The binder covered a largely helical surface of an HTH crp-type domain-containing protein from an unclassified Phenylobacterium. Helices from both ends of the target chain contributed to it, mixing hydrophobic side chains with charged ones. The binder was a 70-residue miniprotein that met this surface with two helices and an N-terminal loop. All structures here were modelled, so every effect on binding is a prediction rather than a measurement.

Target sequence: MNDPTHLRIISRASMDYVVSMYSAILRASRHDPVDTLLLSTVAVANVAHLNTDKAQSLAYAGLDTPEPMDIKRPISRNAVALSLGLSYETTRRRIQKLLDEGSLIEVEGGLVGANEQVSPEVVRAMAEQNAILLRRLIRLLREQGVEV

Starting binder: DETLEDFSKEELKELNEAQFKIFSKLFKYYKELVEKGKPKLLSPSERFFGKFAAAAAAVSAFNLKILYSS

Backbone model:
């Protein structure tokens, strides 16, 4: 259990980071906020195993080697709905629209994000924004006495 | 103003590790609140934070791909 004082500090700073980063994503997105969150949820789920599997994370850590499609793990429609906290019907309708336009791909086992929907320039801009916001977040927490 | 070239590979690695630690701490805390039967009085906050936590997790995975693809 974390120190209650630190949790309030961490939560406040983290919400500032989350809102700022999501706002940057929305400005670059061609979709409404809910579909943007849905696509983000799928993208995260597709590679979540890399965040908890250090061997796989390092195996696909090559700076000049894109991650292949076969490393992505699909996510089911039901799992997307549960993650978003939306009704299955609303989620199904939005997923079908995104499938029809090519923003999502359905494979055996569920959904994966389409690789080619985001330009390399947008990808780089998001990485830059995230690095800037993370540096700010860490600095803010350290100034408040939180170990990071 | 700032670009990825203004960050060393070591700093980018440290930023990703810190992001993982911070959000793992928050996810664990919110999971414990739910398991302790903190009721739907926290529902609006948990639902709001849960949606943004999903976005933050997406950004974390996306950043990992960029750091190791560039």

Each trial made one mutation in the parent sequence, meaning the best binder up to that point, and was judged against it.

## Trial 1: A56I

With A56I, in the binder's second helix, the modelled interface improved. Alanine had only grazed target V18, whereas isoleucine packed against target V18, M21, Y22 and L37. Filling this hydrophobic patch probably helped, although the pose shifted and other contacts changed too. The mutation was kept.

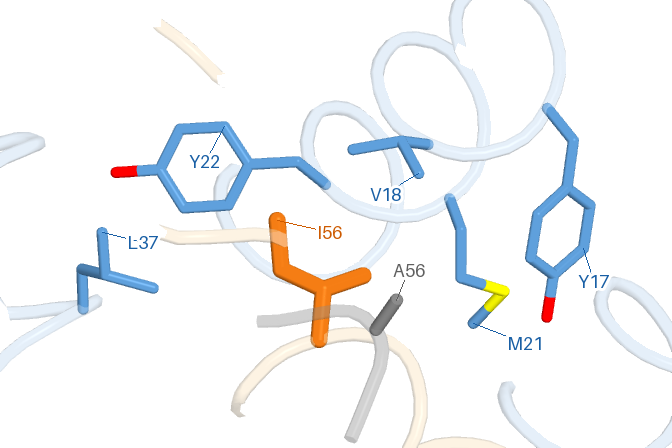
A56I, with the old side chain in gray, the new one in orange, and target Y17, V18, M21, Y22 and L37 in blue. Each close-up shows one of several predicted models, with close polar atoms joined by dashes; the text goes by what most predictions agree on, which may be fewer bonds.

## Trial 2: L12F

L12F, in the first helix, had a strongly negative predicted effect. Leucine had brushed target A131, and with phenylalanine the binder could not be placed reliably. There may have been no room for a rigid ring.

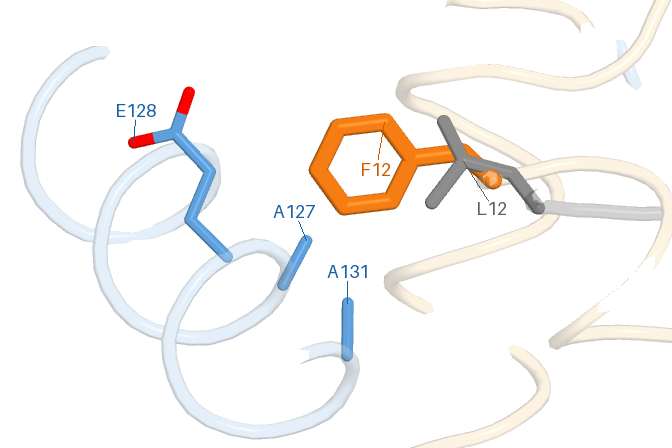
L12F beside target A127, E128 and A131.

## Trial 3: L41D

The loop mutation L41D sent computed binding sharply down. Leucine had made marginal contact with target R8. Aspartate might seem a natural partner for arginine, but no dependable pose emerged, leaving the cause unclear.

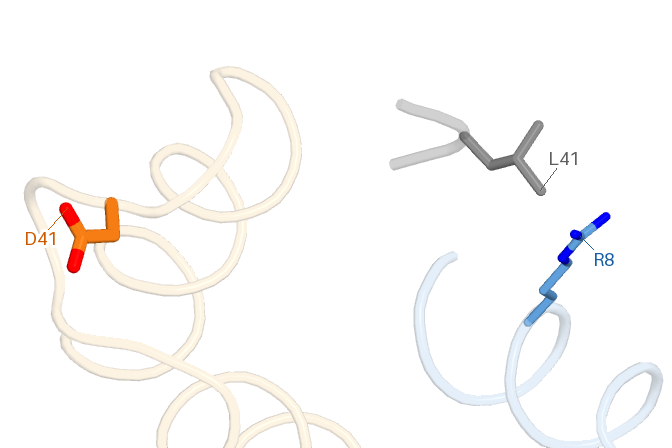
L41D near target R8, with the variant overlaid on the earlier pose.

## Trial 4: L67R

The modelled interface deteriorated with L67R, in the second helix. Leucine had rested on target A127, while arginine found no lasting partner and the pose moved. A long, charged side chain may have been awkward beside this small nonpolar residue.

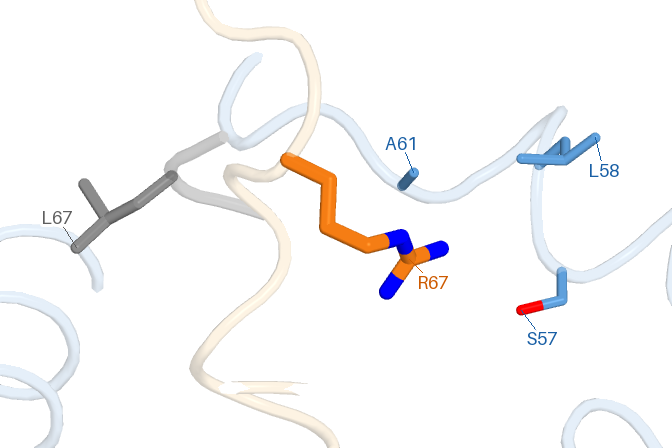
L67R with target S57, L58 and A61, the old binder overlaid on the new pose.

## Trial 5: F7L

Computed binding went down with F7L, in the N-terminal loop. Phenylalanine had spanned target A131, I132 and R135, but leucine reached only R135. Binder L4 and D6 also lost backbone hydrogen bonds, suggesting that the broad ring helped seat the loop.

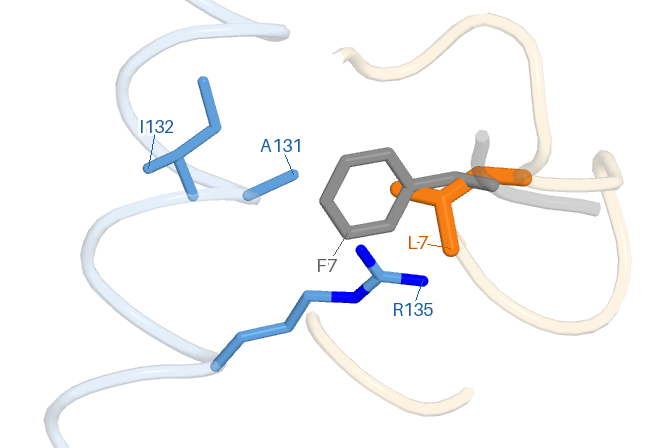
F7L against target A131, I132 and R135.

## Trial 6: E46D

For E46D, in the second helix, the predicted effect was negative. Glutamate had hydrogen-bonded to target S11, while aspartate made no consistent contact. With the same charge but one carbon fewer, it probably lacked the reach.

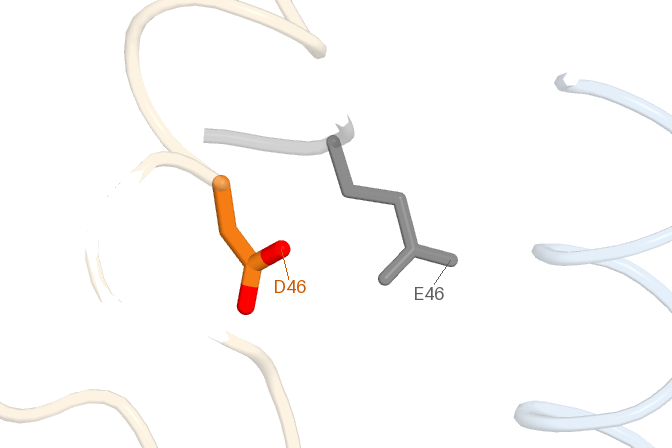
E46D, with the old binder overlaid on the new pose and no target residue near enough to draw.

## Trial 7: L4H

L4H made the modelled interface deteriorate badly. In the N-terminal loop, leucine had packed against target R124 and E128 and formed a backbone hydrogen bond to E128. Histidine merely skimmed E128, and binder E2 lost its salt bridge to target R135, though binder E5 gained one. The polar ring seemed less suited to lying along the carbon stems of charged side chains.

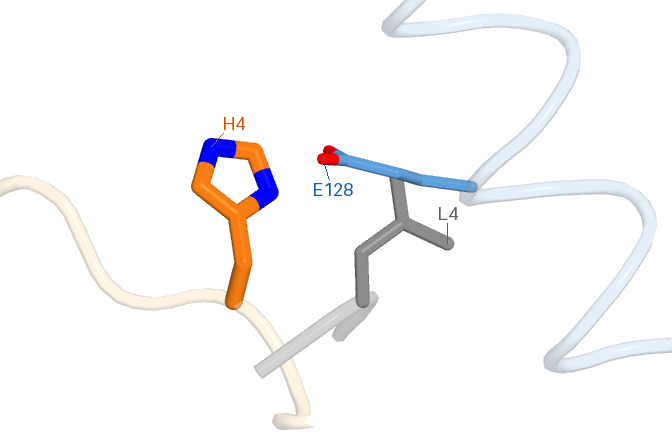
L4H near target E128, with the old binder overlaid on the new pose.

## Trial 8: A57V

Computed binding went up with A57V, in the second helix. Alanine had lacked a steady partner, whereas valine reached target L58. That hydrophobic contact was a plausible cause, along with new packing between binder S60 and target M21. A57V joined the parent sequence.

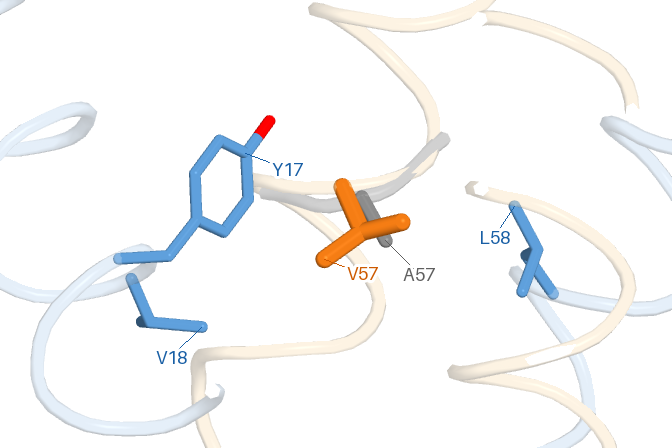
A57V among target Y17, V18 and L58.

## Trial 9: F62M

F62M, further along that helix, had a neutral predicted effect and was not kept. Phenylalanine had contacted target V47 and N51, and methionine retained only N51. The V47 contact apparently mattered little.

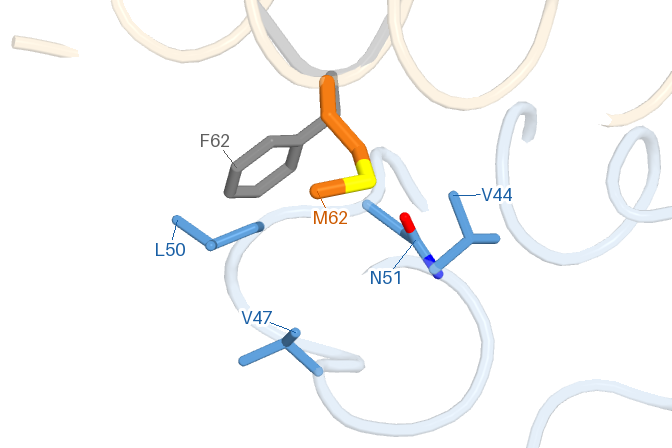
F62M beside target V44, V47, L50 and N51.

## Trial 10: E2Y

The predicted effect of E2Y, in the N-terminal loop, was negative. Tyrosine preserved the packing against target I132 but could not replace glutamate's salt bridge to target R135. Binder D6 also lost its backbone hydrogen bond to that arginine, so the charge likely helped anchor the loop.

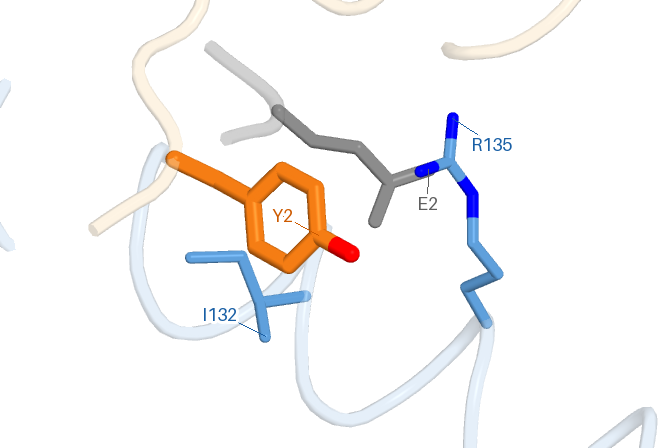
E2Y beside target I132 and R135.

## Trial 11: F48W

With F48W, in the second helix, computed binding went down. Phenylalanine had made no persistent contact, and tryptophan only brushed target L84 and G85. Packing changed elsewhere and binder E46 lost a salt bridge to target R8, so the cost may have been indirect.

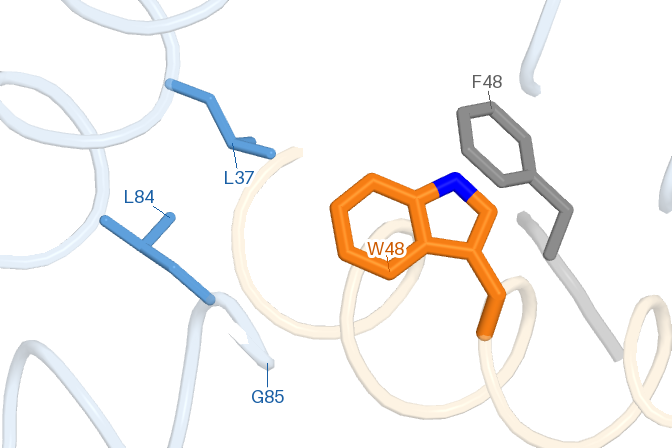
F48W near target L37, L84 and G85.

## Trial 12: Y29F

Y29F removed a hydroxyl from the first helix, and the modelled interface deteriorated. Both rings lay against target L7, while target M15 exchanged binder Y30 for binder F49. These contacts did not clearly explain the loss.

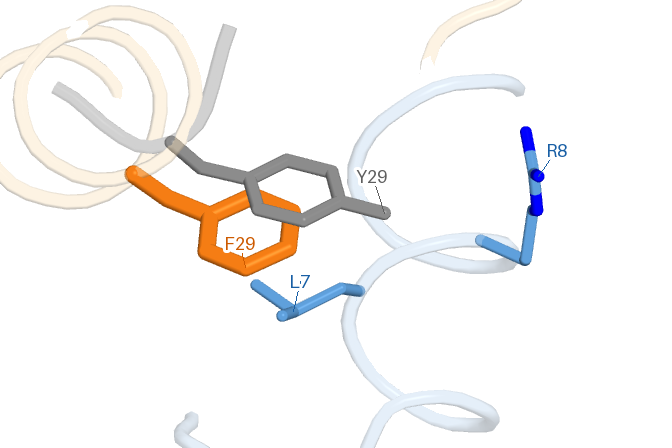
Y29F beside target L7 and R8.

## Trial 13: K65T

K65T, late in the second helix, had a negative predicted effect. Lysine had lightly touched target N51, and threonine just reached target S57. Such faint contacts offered no explanation.

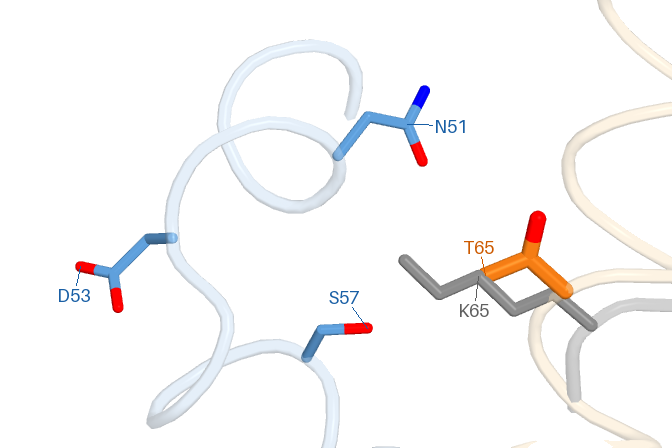
K65T near target N51, D53 and S57.

## Trial 14: S24L

Computed binding held level with S24L, in the first helix. Serine had grazed target L58, while leucine packed against target A55 and L58. The added hydrophobic contact brought no clear benefit, so serine stayed.

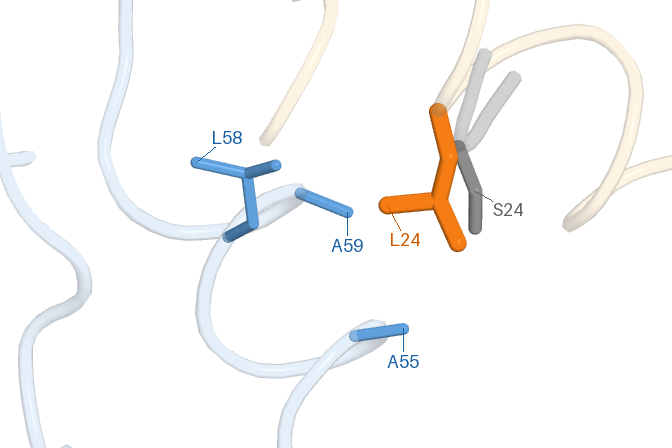
S24L beside target A55, L58 and A59.

## Trial 15: L67A

L67A, in the second helix, had a positive predicted effect. Alanine gave up most of leucine's contact with target A127, but binder L4 now packed there and binder E5 formed a salt bridge to target R124. A smaller residue may have let the loop settle closer. L67R had gained those same contacts yet fared worse, perhaps because of its bulk, charge or shifted pose. Alanine was carried forward.

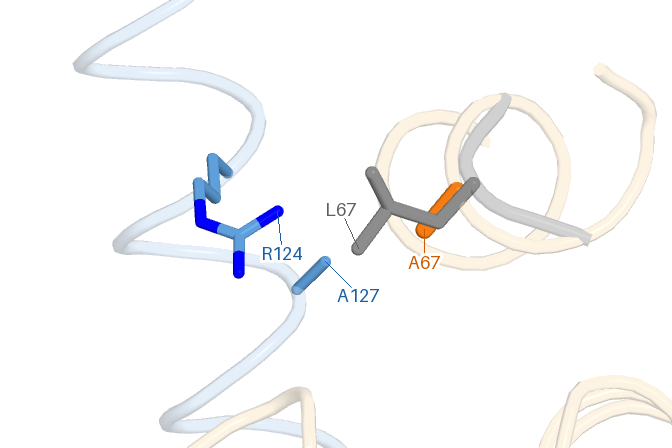
L67A beside target R124 and A127.

## Trial 16: V59F

V59F left the modelled interface about as good as before and was set aside. From the second helix, valine had contacted target S40 and V44, and phenylalanine added target I25 and M126. Packing lost by binder I22 and K25 may have offset the gain.

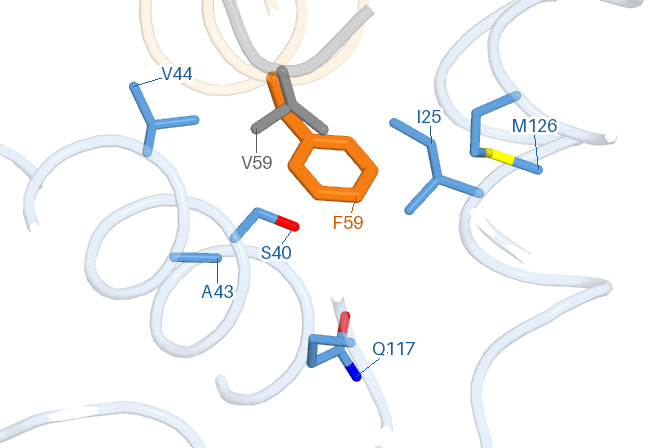
V59F among target I25, S40, V44 and M126.

## Trial 17: F23V

Computed binding went down steeply with F23V, in the first helix. Phenylalanine had covered target S14, Y17 and V18, and valine held none of them. The pose shifted, and binder Q19 and Y30 lost their hydrogen bonds to target Y17 and S11, respectively. The ring probably anchored this helix.

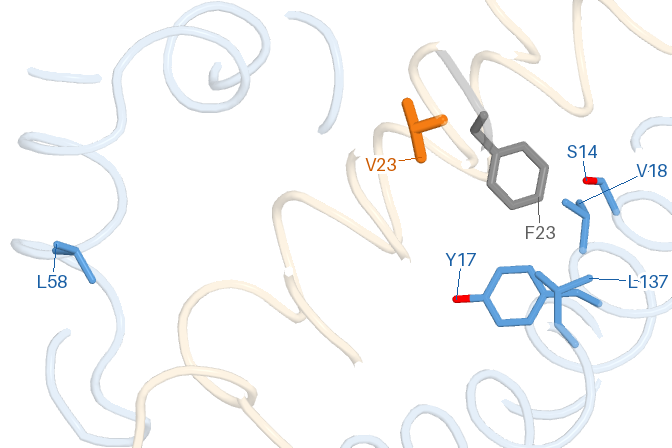
F23V with target S14, Y17, V18, L58 and L137.

## Trial 18: I66K

The predicted effect of I66K, in the second helix, was neutral. Lysine rested against target V123 as isoleucine had, presumably using the nonpolar part of its chain. The parent sequence kept isoleucine.

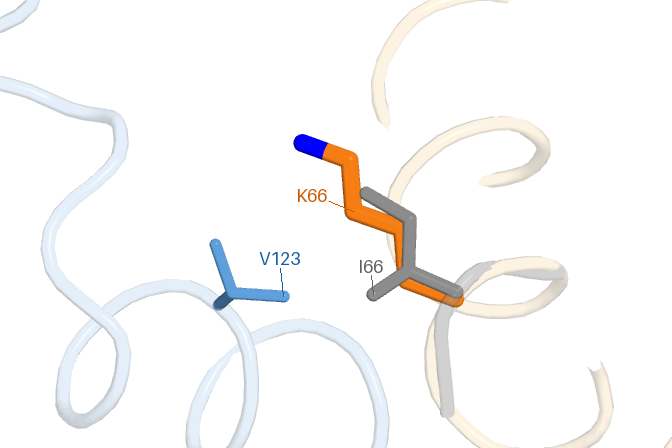
I66K beside target V123.

## Trial 19: F48W

Tried again on the parent sequence carrying L67A, F48W left computed binding essentially unchanged and was not adopted. Neither ring held a target contact, while gains and losses appeared elsewhere. The contrast with trial 11 suggested an indirect effect that depended on the surrounding design.

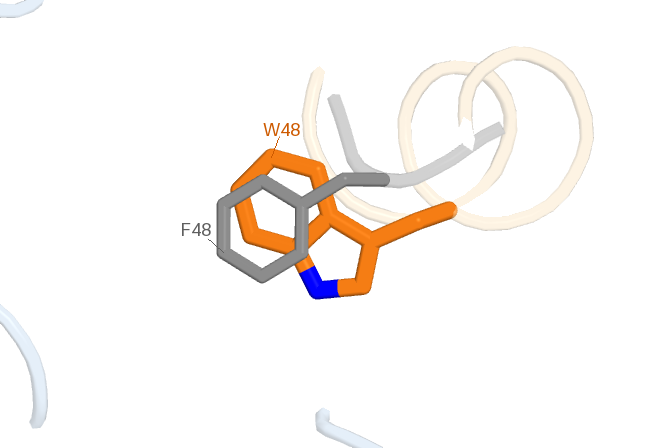
F48W, with no target residue near enough to draw.

## What the predictions favor

The best design was A56I+A57V+L67A, whose computed binding was far better than the starting binder's and whose interface was modelled with confidence.

Final binder: DETLEDFSKEELKELNEAQFKIFSKLFKYYKELVEKGKPKLLSPSERFFGKFAAAIVAVSAFNLKIAYSS

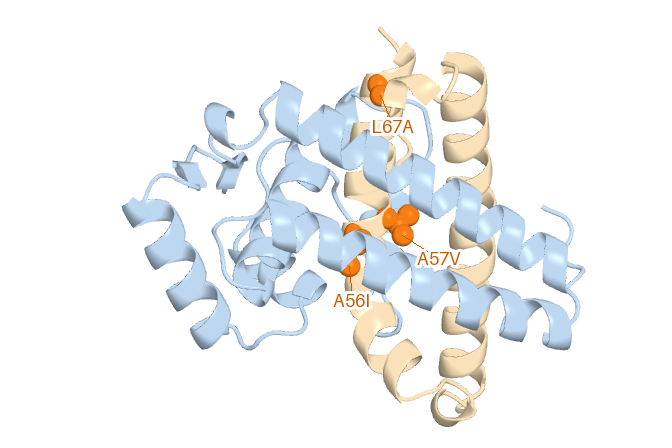
The final complex, with the target in pale blue, the binder in pale orange and the mutated side chains as orange spheres.

The predictions favored hydrophobic anchors against the target's early helical stretch: an aromatic ring at binder position 23 over target S14, Y17 and V18, and isoleucine at binder position 56 against target M21, Y22 and L37. Nearby on the binder, they preferred valine to alanine at 57, and they also preferred tyrosine at 29, glutamate at 46 and lysine at 65.

Along the target helix from R124 to R135, they favored a binder loop with an acid at position 2, leucine at 4 and an aromatic ring at 7, together with a small side chain at binder position 67.

Extra packing at binder positions 24 and 59 earned no clear predicted gain, while 62 and 66 tolerated flexible replacements. The models argued against shrinking the aromatic anchors, shortening binder E46 or removing the charge of binder E2, and against giving the binder histidine at 4, phenylalanine at 12, aspartate at 41 or arginine at 67.